Engineer: The target is an HPP family protein from Methanosarcina, possibly a single domain of it: MNVSEIMSEGPVSIKEGEFVTHARQLMRDHFLRGLIVVDEGNRLVGMLNDQDIMNVTSTRSNVTVSGYARQSPTITPDMDVVKAAKLMVQSKQNRVPVVKSTTDRTVMGILSDVDILRNADLPRNVSKTIEAIMTKKS

The starting design is a nanobody, numbered sequentially along its chain: QVQLVEYGGGSVQAGGYLRLSCVASGSSISPYAMGWYRQAPGKERELVASILSSGYTNYADSVKGRFTISRDNAKNTVYLQMNSLKPEDTAVYYCAAKYARSGGRKYWGQGTQVTVSS

Backbone model:
Amino acid sequence: MNVSEIMSEGPVSIKEGEFVTHARQLMRDHFLRGLIVVDEGNRLVGMLNDQDIMNVTSTRSNVTVSGYARQSPTITPDMDVVKAAKLMVQSKQNRVPVVKSTTDRTVMGILSDVDILRNADLPRNVSKTIEAIMTKKS
Amino acid sequence: QVQLVEYGGGSVQAGGYLRLSCVASGSSISPYAMGWYRQAPGKERELVASILSSGYTNYADSVKGRFTISRDNAKNTVYLQMNSLKPEDTAVYYCAAKYARSGGRKYWGQGTQVTVSS
């Protein structure tokens, strides 16, 4: 089973030149703790988390999200799900962006640890392996 | 909610070709990621090809260069062009749909038999 079979396409994202106040609005409106940051060509710039922008105190600020985007590990649609789960645990990420390829970082989707763990279509042996990986807290 | 029916299965000799169709009803396929899976006797069902709502395609290594997935949202149909068929391609082929914007459950067709004889 690969990432494309369980990932969510069209994740909520924000462009790097947009304001932190807009990012907060998107996170509230979509109940998100993290937000994908993209350039004008929908290529991955990074990930924004709620903790980073919660500390930005200006509500009238022209502060853009580009200064707060963190580098994120990425996965591809054809990557094996067990490999993706291992990468997520090793990097301590509960959500990772899915990009088209290692050389084309166009955002194709997002994969969350919850979506993997709750997927009913996983083979039982794969599901048990992923559960063991993701519940170890390492 | 979405219902899928596969067409175009049959028997062919090795080196031949077939084109499978998956016709959807009940809702548009536009918001769905679509895929073709196959299951040979005694084996687990495996992904053959997928096509995202964006049009991005993905193929199993065993079929790359021989099979082509496509979608026609206006006709509510997904296709699998299968060229250079081999006896190991013999299986029941299933169409599947997953709502593109969630990690939700797949909807499955009933399948169509493809038999490739040497």

How does it sit?

Analyst: Every structure and binding effect here is predicted; none comes from measurement. The binder lies along the target's N-terminal helix and the following loop. Its framework residues Y37 and L47 meet target E5, CDR2 reaches target E9, P77, D78, K100 and M108, and CDR3 touches target E5 through E9 and D121. This is our template until a round improves on it.

Engineer: Binder S53 in CDR2 hydrogen-bonds to target E9 through backbone and side chain, while R105 in CDR3 grazes target D121. Characterise the effect of S53N+R105K.

Analyst: Predicted binding suffers badly. No reliable pose emerges, and this round cannot divide the blame between the changes.

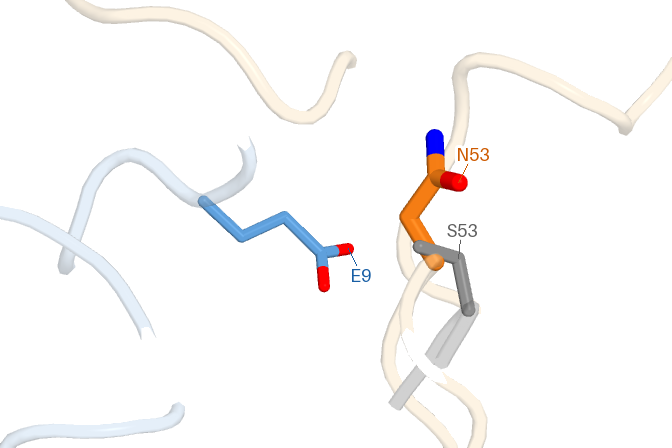
S53N beside target E9, with the old side chain gray, the new one orange and target residues blue. In every panel, a dashed line is a polar contact in that particular model; a bond that most other predictions lack is treated as absent in the text.

Engineer: Suppose S53A alone removes the hydroxyl that bonds to target E9. What happens?

Analyst: Probably little change in binding. Alanine keeps the backbone hydrogen bond to E9, so the hydroxyl appears dispensable. The template keeps serine.

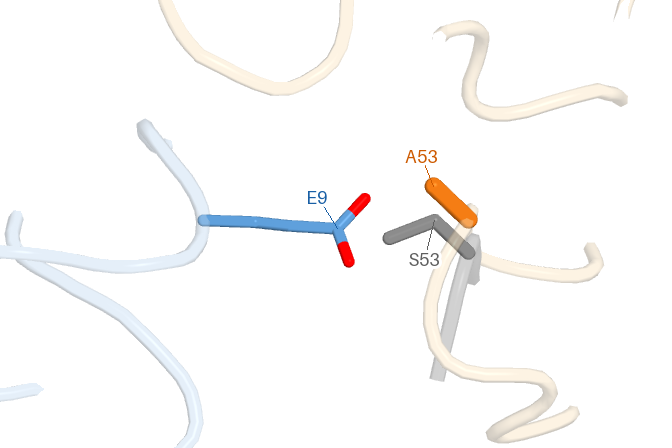
S53A beside target E9.

Engineer: With S53R at that same contact with target E9, does the binder hold on as well?

Analyst: No, it is predicted to hold far less well, with no dependable pose. Arginine might seem a natural partner for glutamate, but its bulk may keep the binder's backbone from approaching E9.

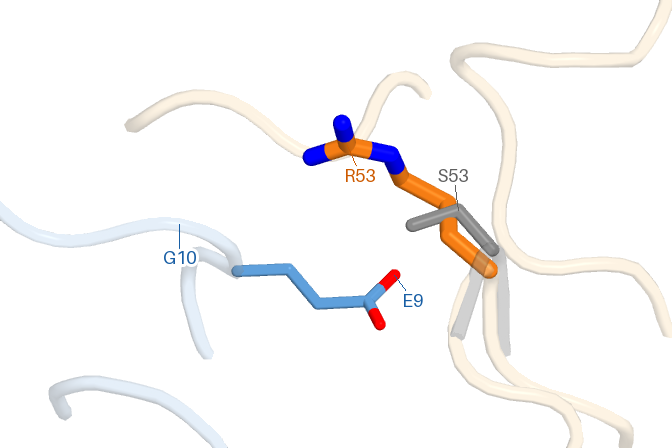
S53R near target E9 and G10.

Engineer: Binder K98 in CDR3 rests against target E5 and I6 and hydrogen-bonds to the backbone of M7. What is the effect of K98R?

Analyst: Predicted binding is essentially unaltered. Arginine bonds to the backbone of target S4, E5 and M7, but binder L52 loses its packing on M7 and binder G103 its bond to target S8. Gains and losses may cancel. Lysine stays.

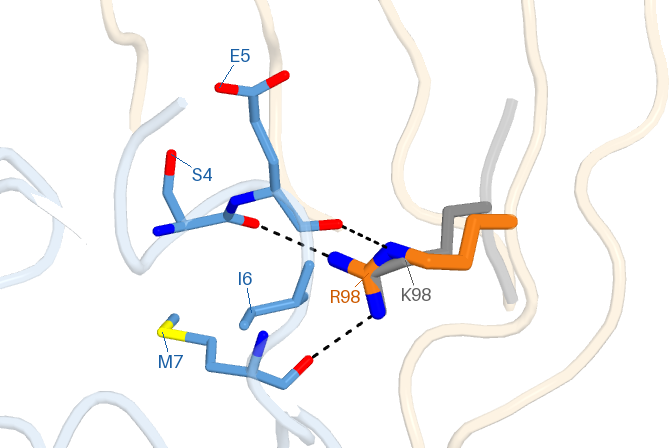
K98R among target S4, E5, I6 and M7.

Engineer: Binder S102 in CDR3 only brushes target I6, M7 and S8. Suppose we introduce S102I.

Analyst: Binding would probably weaken sharply, and the pose becomes uncertain. Such light contacts don't explain that, though a branched, oily side chain may fit this part of the loop poorly.

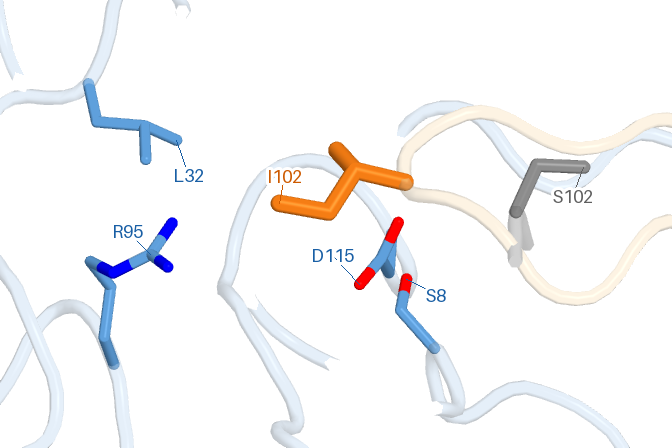
S102I with target S8, L32, R95 and D115.

Engineer: Binder A33 in CDR1 sits at the edge of target E9. Does A33D hold on as well?

Analyst: No, its predicted hold is weaker, and it has no convincing pose. Aspartate would put a negative charge near E9, so repulsion is plausible.

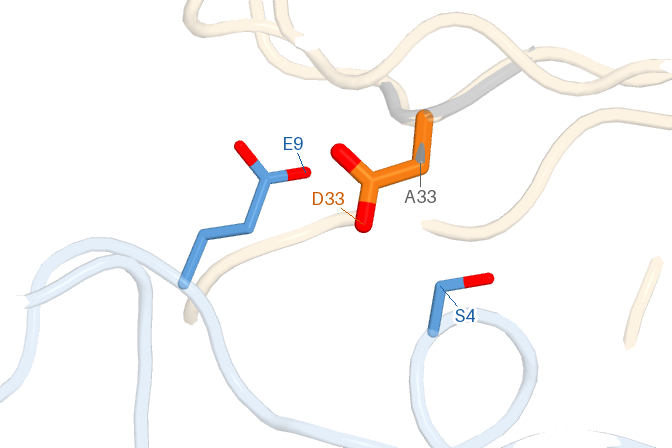
A33D laid onto the template's pose, near target S4 and E9.

Engineer: Binder Y56 in CDR2 lies against target P77, K100 and M108. Characterise Y56R.

Analyst: Binding suffers in the prediction, which settles on no clear pose. A flat ring probably suits the proline and methionine better than a flexible charged chain, which could also repel the target's lysine.

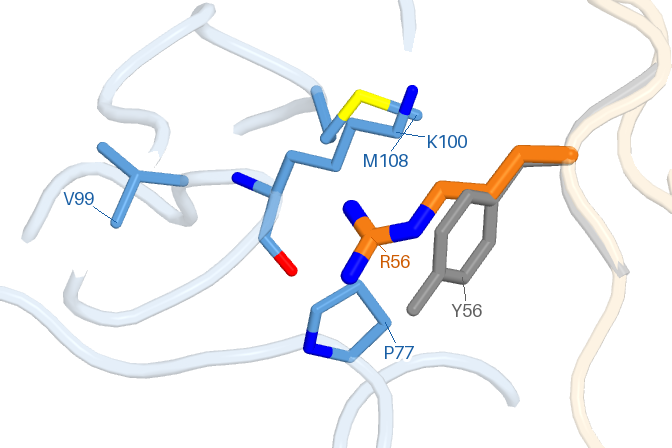
Y56R laid onto the template's pose, near target P77, V99, K100 and M108.

Engineer: In CDR3, A100 packs against target E9 and bonds to it backbone to backbone, and G103's backbone bonds to target S8. What would A100G+G103I do?

Analyst: It would probably weaken binding greatly, leaving no trustworthy pose. Losing the methyl could loosen the loop, and replacing glycine could crowd it, but neither change is isolated.

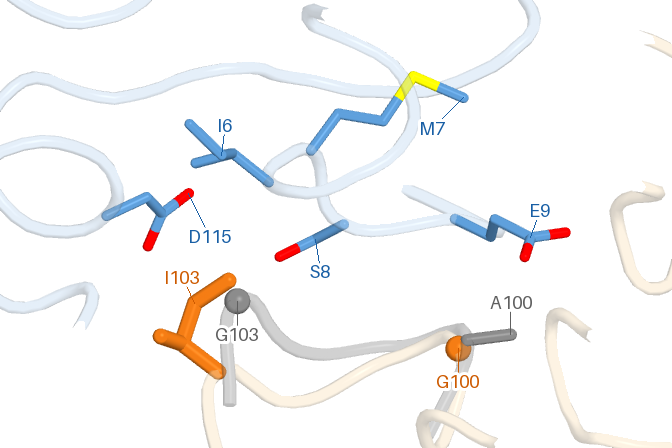
A100G and G103I beside target I6, M7, S8, E9 and D115.

Engineer: S53R+G103E replaces the binder's serine at target E9 and its glycine at target S8. Does it hold on as well?

Analyst: No, the predicted hold is far weaker, again without a reliable pose. S53R does that by itself, so we learn little about G103E.

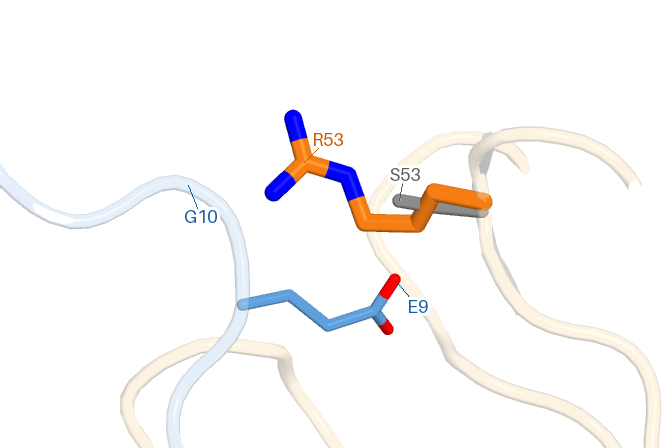
S53R near target E9 and G10.

Engineer: In CDR3, R101 skims target S8 and E9, while K106 makes a salt bridge and a backbone hydrogen bond with target D121. Characterise R101I+K106T.

Analyst: Predicted binding suffers heavily, and the placement is unresolved. Removing two positive charges near an acidic surface might be responsible, but their separate effects are unknown.

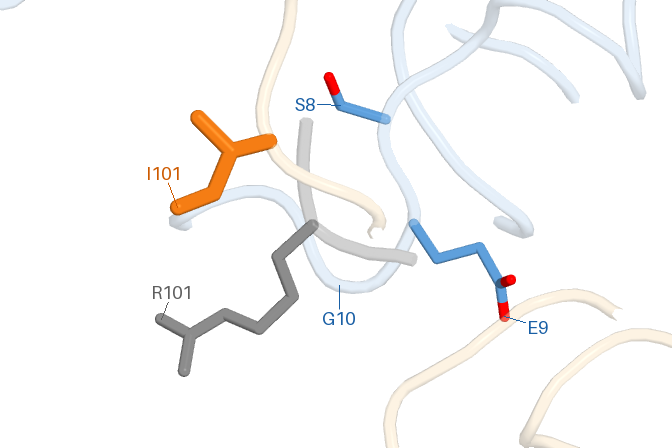
R101I laid onto the template's pose, near target S8, E9 and G10.

Engineer: Suppose we introduce T57P+K106Y. Binder T57 in CDR2 has no lasting target contact, and K106 has that salt bridge to target D121.

Analyst: Binding would likely improve, and both changes enter the template. Y106 packs against D121 and hydrogen-bonds to the backbone of target E5, so the salt bridge is evidently replaceable. P57 still makes no steady contact, though it may stiffen CDR2. Neither change can take the credit alone.

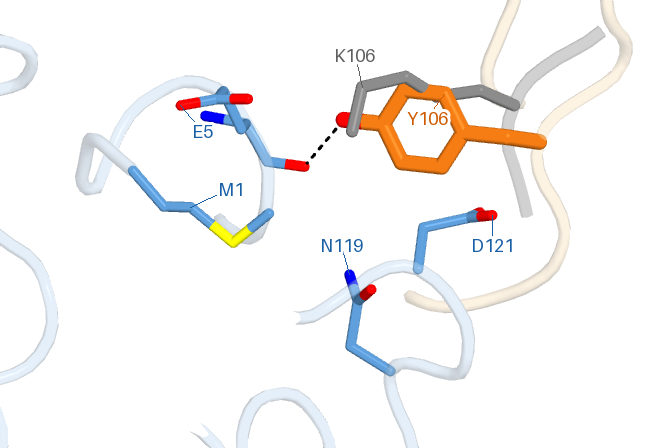
K106Y among target M1, E5, N119 and D121.

Engineer: In this template, binder G103 only grazes target S8 and D115. Does G103S hold on as well?

Analyst: Yes, about as well, by prediction. Serine packs against and hydrogen-bonds to D115, and its backbone bonds to target N119. These new bonds may merely offset the cost of shedding water or restricting the loop. Glycine stays.

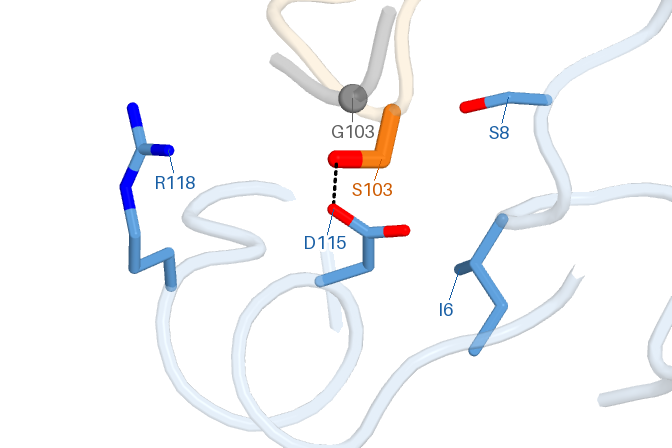
G103S among target I6, S8, D115 and R118.

Engineer: Binder A100 still has its packing and backbone bond with target E9. What is the effect of A100R?

Analyst: Predicted binding suffers. Arginine keeps both contacts, and binder S102 even gains a backbone bond to target S8, so the contacts don't explain the loss. No salt bridge to E9 appears.

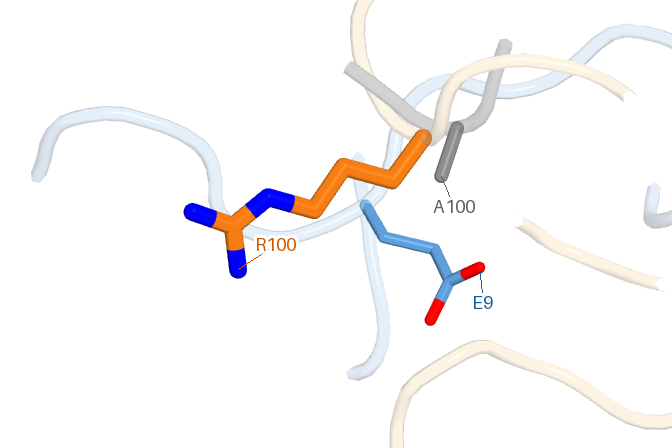
A100R beside target E9.

Engineer: Binder S50 in CDR2 hydrogen-bonds to target S4. What would happen with S50F?

Analyst: Binding would likely improve, so F50 joins the template. The ring packs against target S4 and E5, while binder Y56 regains packing on target P77 and binder N58 bonds to target N2. Covering the helix surface seems worth more than serine's hydrogen bond.

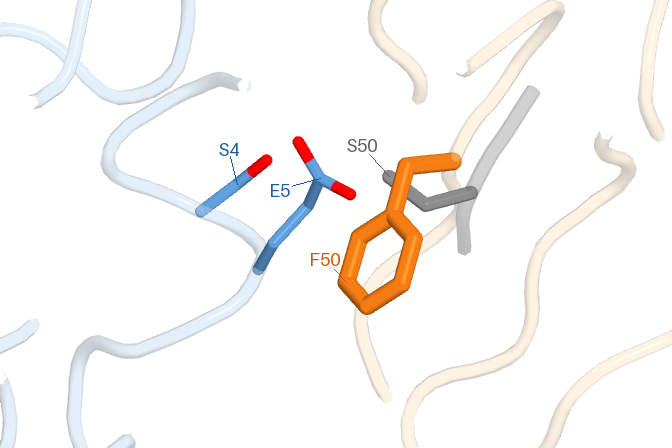
S50F beside target S4 and E5.

Engineer: Binder S53 still bonds to target E9 through backbone and side chain. Does S53N alone hold on as well?

Analyst: No, it is expected to hold less well. Only the backbone bond remains. That was also true of alanine, which was tolerated in the earlier template, so asparagine's greater size is the likelier problem.

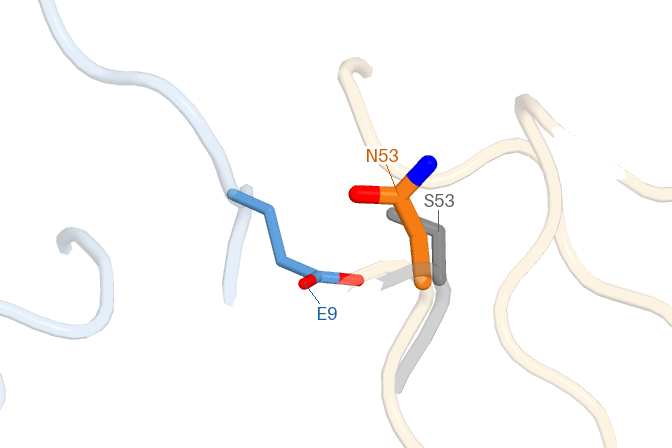
S53N beside target E9.

Engineer: Binder F50 now covers target S4 and E5. Characterise F50E.

Analyst: Predicted binding suffers severely, with no credible pose. Glutamate gives up the ring and would bring a negative charge near E5. That probably explains why it fares so poorly where neutral serine could serve.

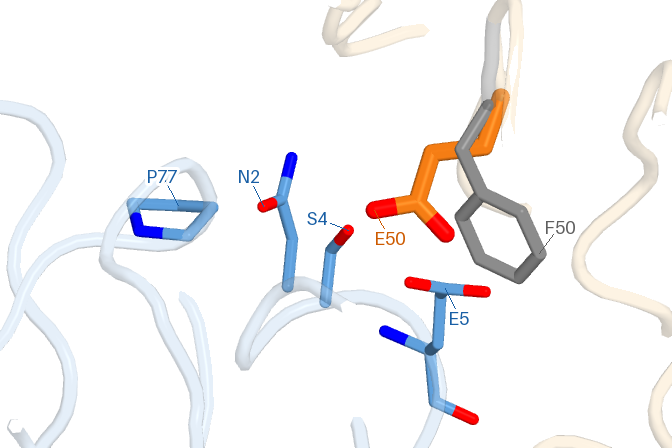
F50E laid onto the template's pose, near target N2, S4, E5 and P77.

Engineer: Binder G104 in CDR3 has no persistent target contact. Suppose we introduce G104K.

Analyst: Binding would likely improve, and the template takes the change. Lysine packs against target D115 and forms a salt bridge with it, and binder R101 gains a backbone bond to target S8. These gains apparently outweigh the nearby positive charge of target R118 and the loss of binder Y56's packing on target P77.

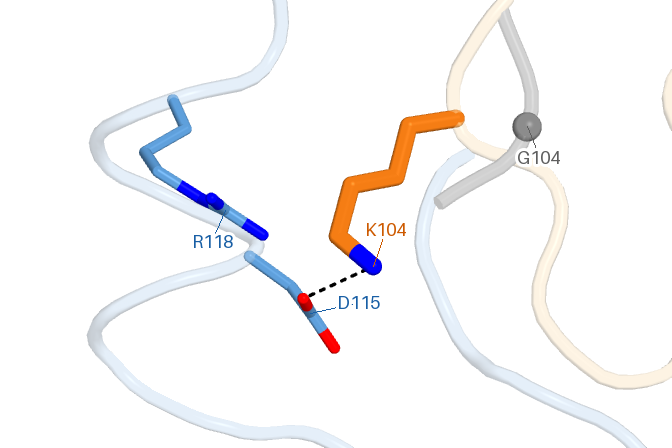
K104, from G104K, beside target D115 and R118.

Engineer: Which design is best overall?

Analyst: The one carrying S50F+T57P+G104K+K106Y. It is predicted to bind far better than the start, though its modelled interface is only moderately certain. Its sequence is: QVQLVEYGGGSVQAGGYLRLSCVASGSSISPYAMGWYRQAPGKERELVAFILSSGYPNYADSVKGRFTISRDNAKNTVYLQMNSLKPEDTAVYYCAAKYARSGKRYYWGQGTQVTVSS

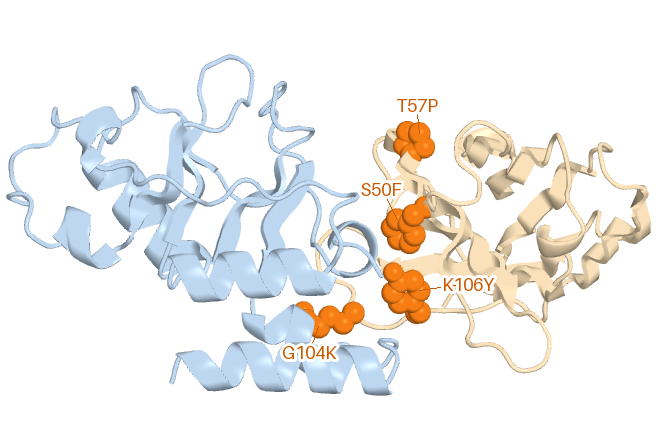
The final complex, with the target pale blue, the binder pale orange and the side chains that differ from the start as orange spheres.

Engineer: What does this target want from a binder?

Analyst: The predictions favor covering target S4 and E5 with aromatic and hydrophobic side chains, here binder Y37, L47 and F50. They favor backbone hydrogen bonds to target S8 and E9, from binder positions 53, 54, 100 and 101, with serine or alanine at 53 and alanine at 100. Lysine or arginine at binder 98 can bond to the backbone of target M7.

Around that core, they favor binder Y56 against target K100 and M108, and binder K104 paired with target D115. Binder Y106 suits target E5 and D121, though its benefit is seen only together with P57.

They disfavor acids at binder 33 and 50, near the target's glutamates, as well as larger residues at 53, isoleucine at 102, and arginine at 56 or 100. Positive charge appears useful where it can actually reach an acid, while beside target E9 a close backbone fit seems to matter more.